# Substitutions in a minibinder against a Brevibacillus thioredoxin-like protein

The target was a thioredoxin-like fold domain-containing protein from Brevibacillus, possibly a single domain of it.

Target sequence: METDNYKKFLKNPNRFLEKIGSYFPEEMNLMKDGPSIDFTWVRKKTCGTVIYIMSESCKYCRYDAIKEFADKYNKFSYMIFLYGSEESKEQIKEEYGISIPIELTDLKEIGEKLFIELVPTMITMNSVGQIITCGLFDNKVESLEMKMEPFLNVYYSLESC

The starting design was a helical minibinder of 63 residues: SEVKKEAEKLKRELLRLIIKTDWSDREALKEIYAKMKKYKEEYGEYMADHLETFLDRLKKILQ

This is the structural model for those sequences.
């Protein structure tokens, strides 16, 4: 297991490529020794699901675009995994007016279960629970739209931009 | 241009296949991969980055 090449890892995020086409777990623990969380509901959605992985200590983890995107594209289902405290969760909900479900997580568990170690990360899934796009995003609706472009082309009948 | 419009039409068709196909269906993936290779050969200068990403991933899965 080669993890000592920090600089190459940051320059080449090929680890996201390896997730594309794989199934999101039907269940997993988001916290070590915590309850197993059910994700079979992802496969009951007809248009797609977005999961964001965020951290309270991440200075690039902002929620303006996440809220705006969810308001604009209400056909998709959304969830946030937050490495942080209950206090941070409530502060985010209050400050941004977010109704998107937030589940607390340990980034170590996410790294072990999903092989995702970076934040802020956006994961998009089709209606059979397969990851279609996965990667870092900017706090801009356009960045989210780029990640979600395959789904927007299919479910929102948008003209080519 | 007519070529750019055709490239966009085919891109949308490819994205629909990618979204709707169960990626455990290896024969379906082979068909998508073949279509994407042909798209790259014919429309490579218009090929979006995320289509390149899907092509690379399919190549790995099918090898």
């Amino acid at each position: 297991m080669e993890t000592d090449n920090y600089k190459k890892f940051l320059k080449n995020p090929n680890r996201f490529l390896e997730k594309i086409g794989s199934y999101f777990p039907e269940e997993m623990n988001l916290m070590k020794d915590g309850p197993s969380i059910d994700f079979t509901w992802v496969r009951k959605k007809t248009c797609g699901t977005v999961i964001y992985i965020m951290s309270e200590s991440c200075k690039y983890c902002r929620y303006d675009a996440i809220k705006e995107f969810a308001d604009k594209y209400n056909k998709f289902s959304y969830m946030i995994f937050l490495y942080g405290s209950e206090e941070s969760k409530e502060q985010i909900k209050e400050e941004y007016g977010i109704s998107i479900p937030i589940e607390l997580t340990d980034l170590k568990e996410i790294g072990e279960k999903l092989f995702i170690e970076l934040v802020p990360t956006m994961i998009t899934m089709n209606s059979v629970g397969q990851i279609i796009t996965c990667g870092l995003f900017d706090n801009k609706v356009e960045s989210l739209e780029m990640k979600m472009e395959p789904f927007l082309n299919v479910y929102y009948s948008l003209e080519s931009c | 241009s007519e070529v750019k419009k055709e490239a966009e039409k085919l891109k949308r068709e490819l994205l629909r296949l990618i979204i709707k196909t169960d990626w455990s269906d290896r024969e379906a993936l082979k068909e998508i991969y073949a279509k994407m290779k042909k798209y790259k050969e014919e429309y490579g200068e218009y090929m979006a980055d995320h289509l390149e990403t899907f092509l690379d991933r399919l190549k790995k899965i099918l090898q």

The site on the target combined a nonpolar surface, including Ile20, Ile132, Pro150, Phe151 and Val154, with polar residues such as Gln130 and Glu149. The binder met it with helices 1 and 3 and the loop following helix 1. All structures and outcomes here were computed, and none was measured in an assay. Each mutant was made from, and compared with, the best design at that point, called the current lead.

1. When K60N was assessed, the mutant was predicted to outperform the starting design. Lys60, in binder helix 3, had no steady target contact, and Asn60 only grazed target Leu17. Elsewhere, binder Arg16 and Lys20 gained salt bridges to target Glu159, so the benefit may have been indirect. This mutant became the current lead.

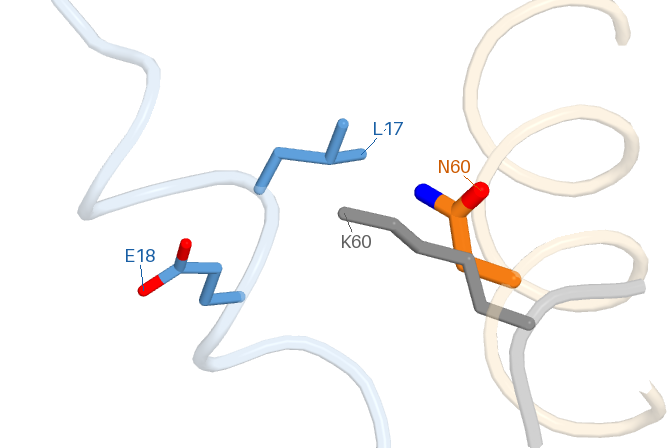
K60N beside target Leu17 and Glu18, with the old side chain gray, the new one orange and target residues blue. Each close-up shows one of several predicted models, with close polar atoms joined by dashes; a bond that most other predictions lack is treated as absent in the text.

2. Applied to the current lead, R16S was predicted to be detrimental to binding. Arg16, in binder helix 1, had rested against target Val154 and paired with Glu159. The short, neutral serine only brushed Val154, suggesting that reach and charge mattered in this background. Arginine was retained.

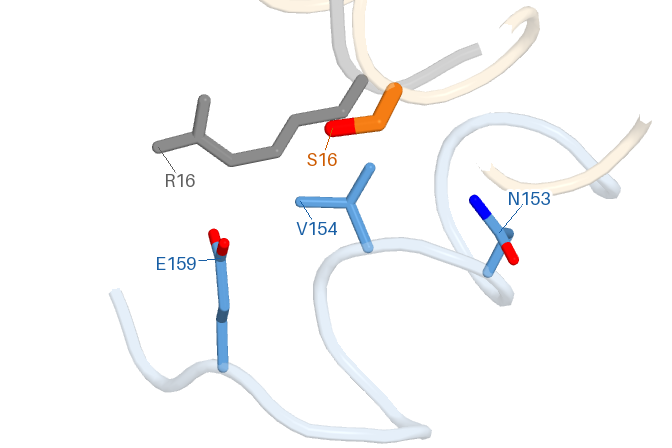
R16S with target Asn153, Val154 and Glu159.

3. In the model, I19Q left the binder far worse at binding. Ile19, in binder helix 1, had nestled among target Ile132, Pro150, Phe151, Val154 and Tyr155, with a backbone hydrogen bond to Asn126. The mutant could not be placed reliably, but a polar amide probably suited this hydrophobic pocket poorly. Isoleucine stayed.

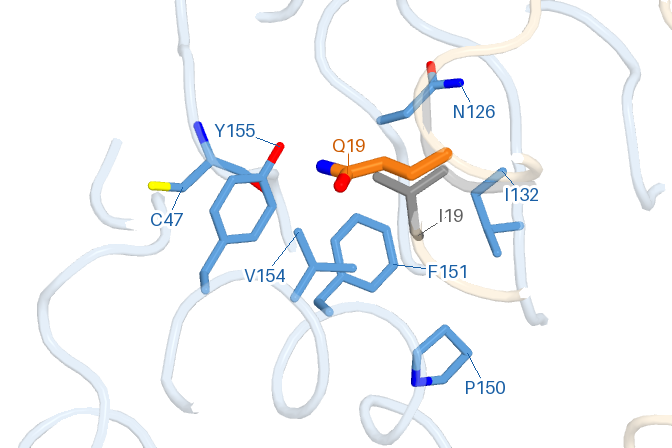
I19Q laid onto the earlier design's pose, with target residues including Ile132, Pro150, Phe151 and Val154.

4. For the H50I mutant, predicted affinity declined. His50, in binder helix 3, had hydrogen-bonded to target Glu149, whereas isoleucine, whose side chain cannot do so, found no lasting contact. Binder Arg16, Ile19 and Asp22 also lost contacts, so the cost may have spread beyond that bond. The substitution was dropped.

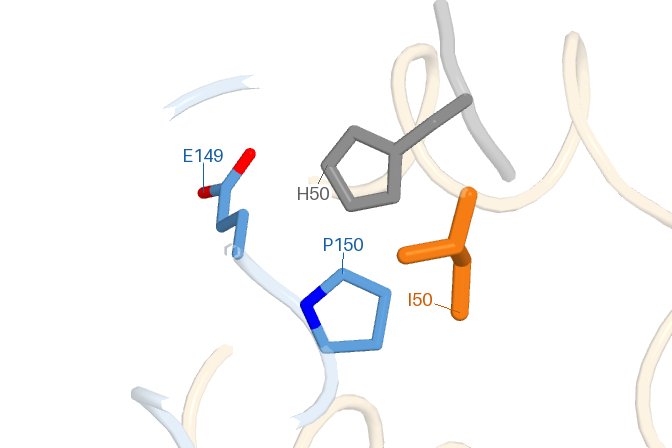
H50I with target Glu149 and Pro150.

5. Mutant I61V had lower predicted affinity than the current lead. Neither residue at this position in binder helix 3 touched the target consistently. Binder Asp22 lost its hydrogen bond to target Gln130, but the local contacts did not explain the decline. Ile61 was kept.

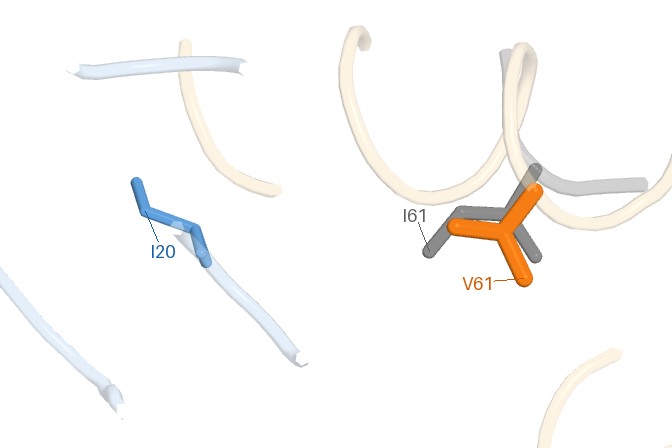
I61V with target Ile20.

6. K20A appeared to impair modelled binding severely. Lys20, in binder helix 1, had formed a salt bridge with target Glu159, and alanine offered no replacement. Binder Arg16 also lost its bridge, while Ile19 and Asp22 parted from target Ile132 and Gln130, respectively. The lysine, which was retained, may have steadied this whole region.

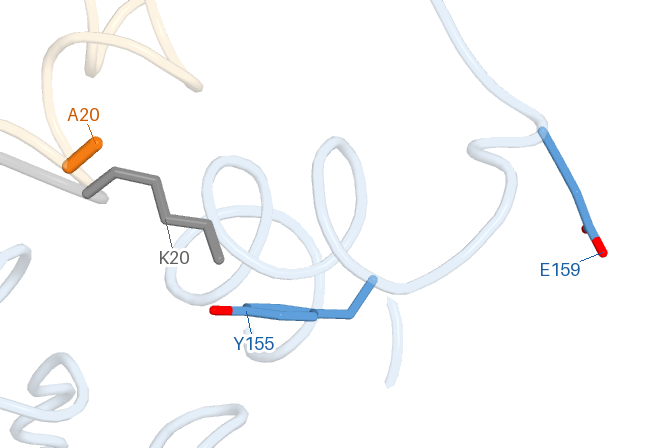
K20A with target Tyr155 and Glu159.

7. On assessment, D56L outperformed the current lead in the predictions. Asp56, in binder helix 3, had made no persistent contact, whereas Leu56 settled against target Leu17. Replacing a carboxylate with a nonpolar side chain probably extended the hydrophobic interface. The current lead now carried K60N and D56L.

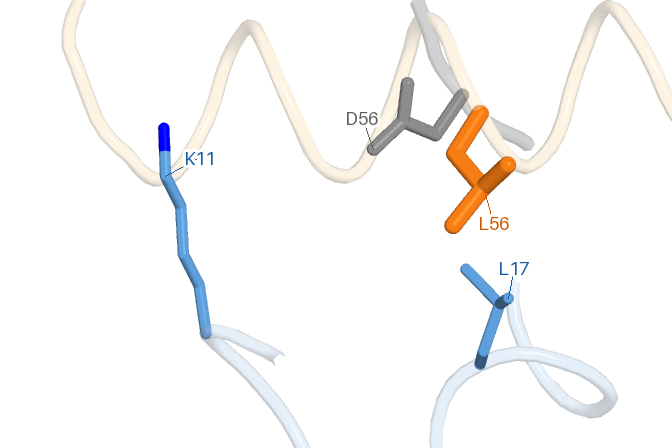
D56L with target Lys11 and Leu17.

8. In this binder, D22E was predicted to be detrimental to binding. Asp22, in the binder loop, had hydrogen-bonded to target Gln130. Glutamate instead bonded to target Tyr23 and lay against Val128, while binder Ile19 gained a backbone bond to target Asn126. Since charge was unchanged, the extra length probably fitted less well. Aspartate stayed.

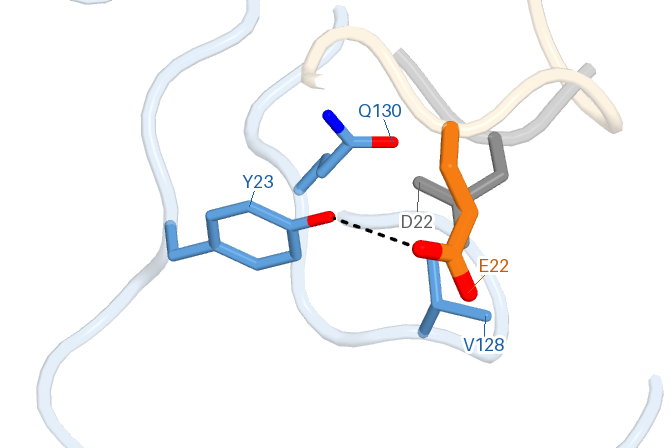
D22E with target Tyr23, Val128 and Gln130.

9. In the model, W23L made the binder much worse at binding. Trp23, in the binder loop, had covered target Ile20, Gly21, Gln130 and Ile132. Leucine kept the backbone hydrogen bond to Gln130 but reached neither isoleucine, and binder Phe54 lost target Ile132 and Pro150. The broad indole apparently supported neighboring packing too, and it was retained.

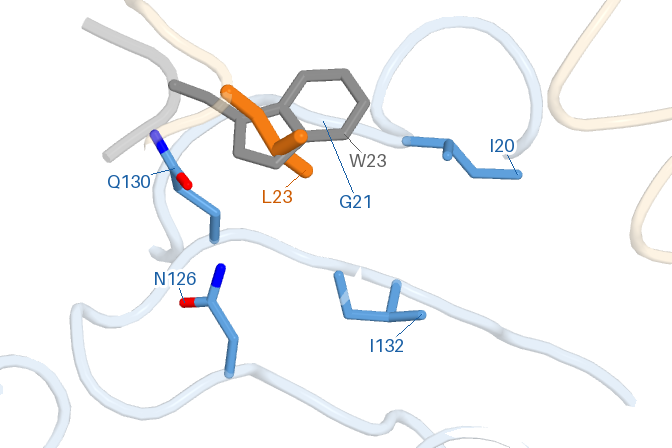
W23L with target Ile20, Gly21, Asn126, Gln130 and Ile132.

10. For the I19Y mutant, predicted affinity fell sharply. Binder Ile19 had occupied the pocket around target Pro150, Phe151 and Val154, but tyrosine gave no dependable bound arrangement. Its ring may have been too bulky, or its hydroxyl too costly to bury. The current lead was unchanged.

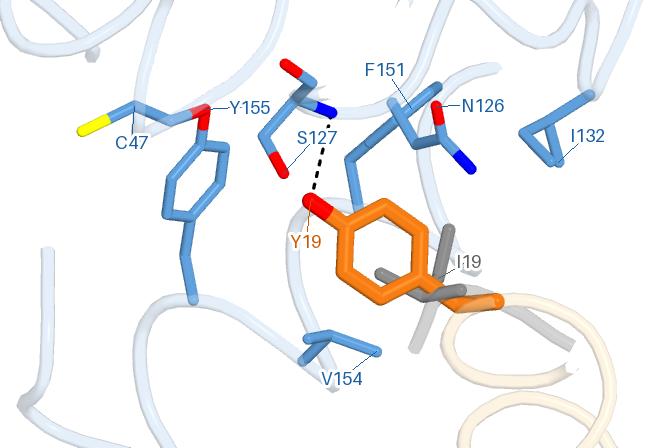
I19Y with target residues including Asn126, Ile132, Phe151, Val154 and Tyr155.

11. Mutant E52T was similar to the current lead in predicted affinity. Neither glutamate nor threonine at this position in binder helix 3 engaged the target steadily, so the charge presumably contributed little. The substitution was not carried forward.

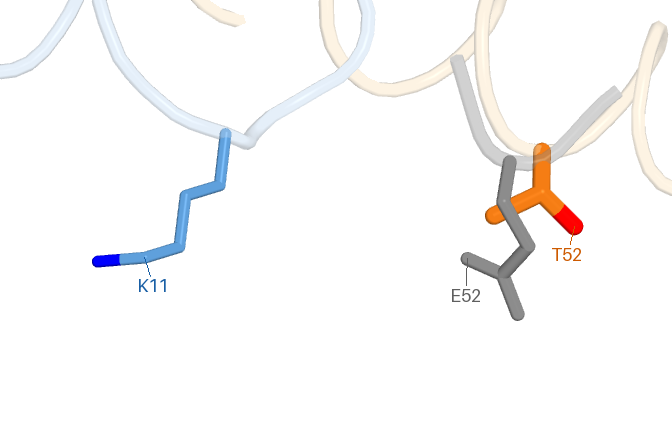
E52T with target Lys11.

12. T21Y appeared to weaken modelled binding greatly. Thr21, in the binder loop, had skimmed target Asn126 and Gln130, and tyrosine added only a glancing contact with Val128. Binder Ile19 gained a backbone bond to target Asn126 but lost Ile132, and binder Asp22 lost its bond to target Gln130. The large ring may have shifted the loop. Threonine stayed.

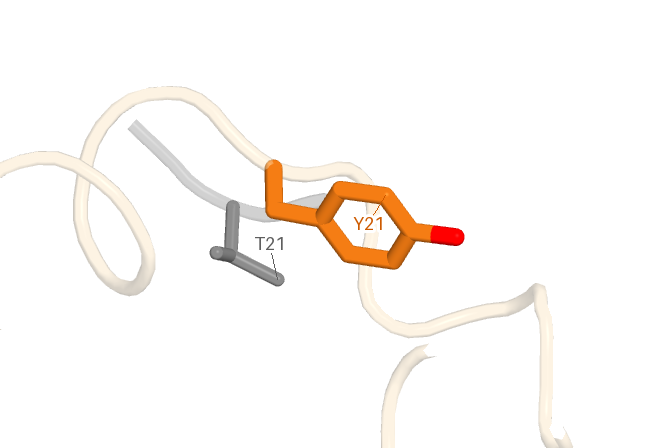
T21Y, with no target residue close enough to be drawn.

13. When R57E was assessed, it was predicted to underperform the current lead. Arg57, in binder helix 3, had lain along target Leu17, Glu18 and Ile20, hydrogen-bonding to the backbone of the last two. Glutamate kept only the packing with Leu17 and Ile20, and binder Glu8 approached the like-charged target Glu149. Losing arginine's hydrogen-bond donors probably contributed, and the substitution was dropped.

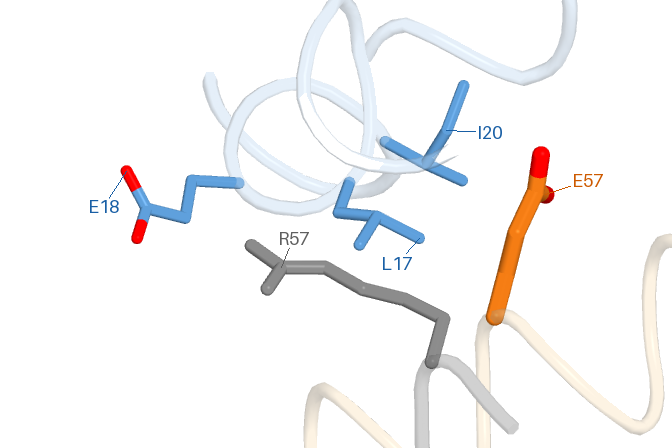
R57E with target Leu17, Glu18 and Ile20.

14. Applied to the current lead, I19R was predicted to be highly detrimental to binding. Binder Ile19 had fitted against the target's nonpolar pocket, whereas the arginine mutant could not be positioned with confidence. Burying a long, charged side chain there was probably unfavorable, and isoleucine remained.

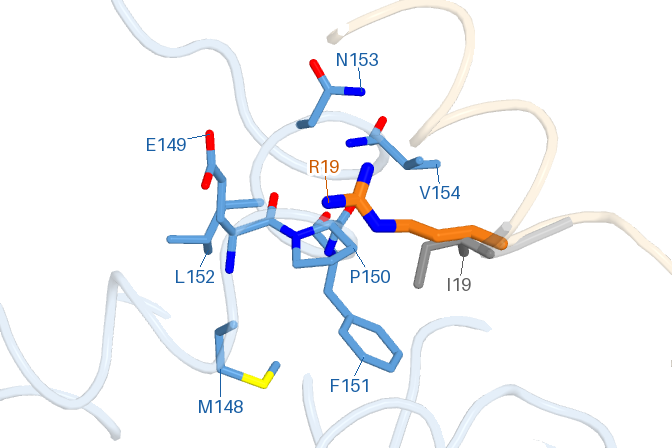
I19R laid onto the earlier design's pose, with target residues including Glu149, Pro150, Phe151 and Val154.

15. In the model, A34S left the binder no better or worse at binding. This position lay in binder helix 2, where neither residue made regular contact with the target, so the added hydroxyl probably had little to act on. Alanine was kept.

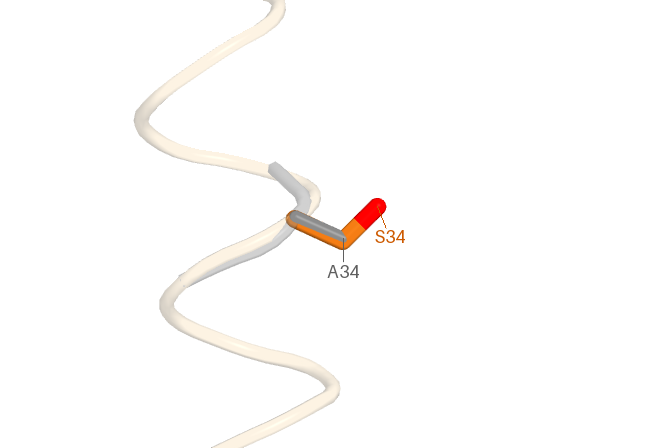
A34S, with no target residue near enough to be shown.

16. For the L15Y mutant, predicted affinity improved. Leu15, in binder helix 1, had contacted target Pro150 and Asn153. Tyrosine preserved both contacts and added packing and a hydrogen bond with Glu149, suggesting that a ring with a polar tip suited this mixed surface. Binder His50 also gained target Thr133, while binder Ile19 traded packing with target Ile132 for a backbone bond to Asn126. This mutant became the current lead.

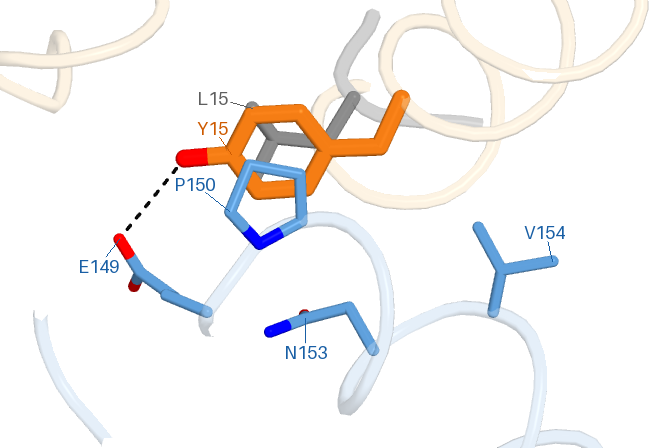
L15Y with target Glu149, Pro150, Asn153 and Val154.

17. Mutant R16S, made in the new background, had predicted affinity similar to that of the current lead. Binder Arg16 now only grazed target Val154, and serine lightly touched Val154 and Glu159. Unlike in mutant 2, there was no salt bridge to lose, which may explain the different outcome. The substitution was not adopted.

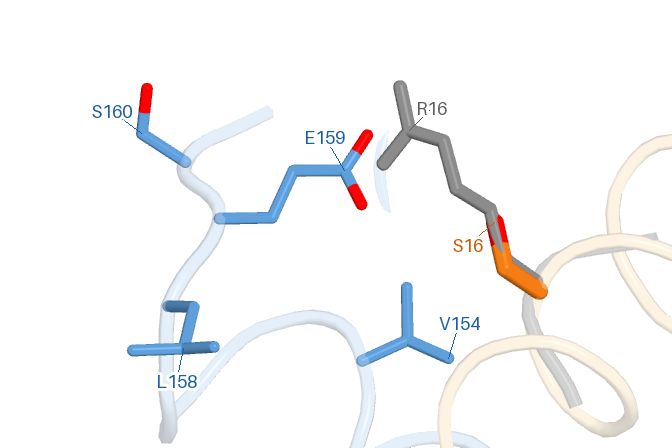
R16S with target Val154, Leu158, Glu159 and Ser160.

The best design overall was mutant 16, which combined L15Y, D56L and K60N. It was predicted to bind far better than the starting design, with a confidently modelled interface.

Final sequence: SEVKKEAEKLKRELYRLIIKTDWSDREALKEIYAKMKKYKEEYGEYMADHLETFLLRLKNILQ

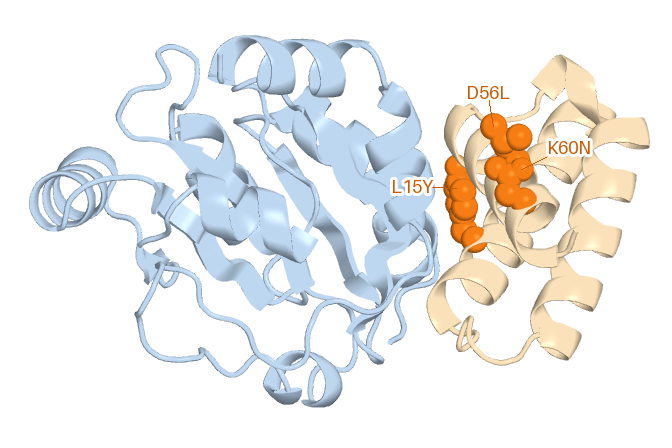
The final complex, with the target pale blue, the binder pale orange and side chains that differ from the start as orange spheres.

Against this target, the predictions favored a hydrophobic center built on binder Ile19, against target Pro150, Phe151 and Val154, and binder Trp23, across target Ile20, Gly21 and Gln130. Binder Phe54 packed alongside, although it was never varied. Around that center they favored tyrosine at binder position 15 and histidine at 50, both facing target Glu149, leucine at 56 against target Leu17, and arginine at 57 to bond with the target backbone. They also preferred the binder's long, basic Lys20 and short, acidic Asp22, along with Asn60 and Ile61 for less evident reasons.

The predictions most strongly disfavored polar, charged or bulky aromatic replacements at binder position 19, a large ring at 21, and shrinking Lys20 or Trp23. Reversing the charge at 57 was also costly, whereas the substitutions tried at 34 and 52, outside the contact surface, made little difference.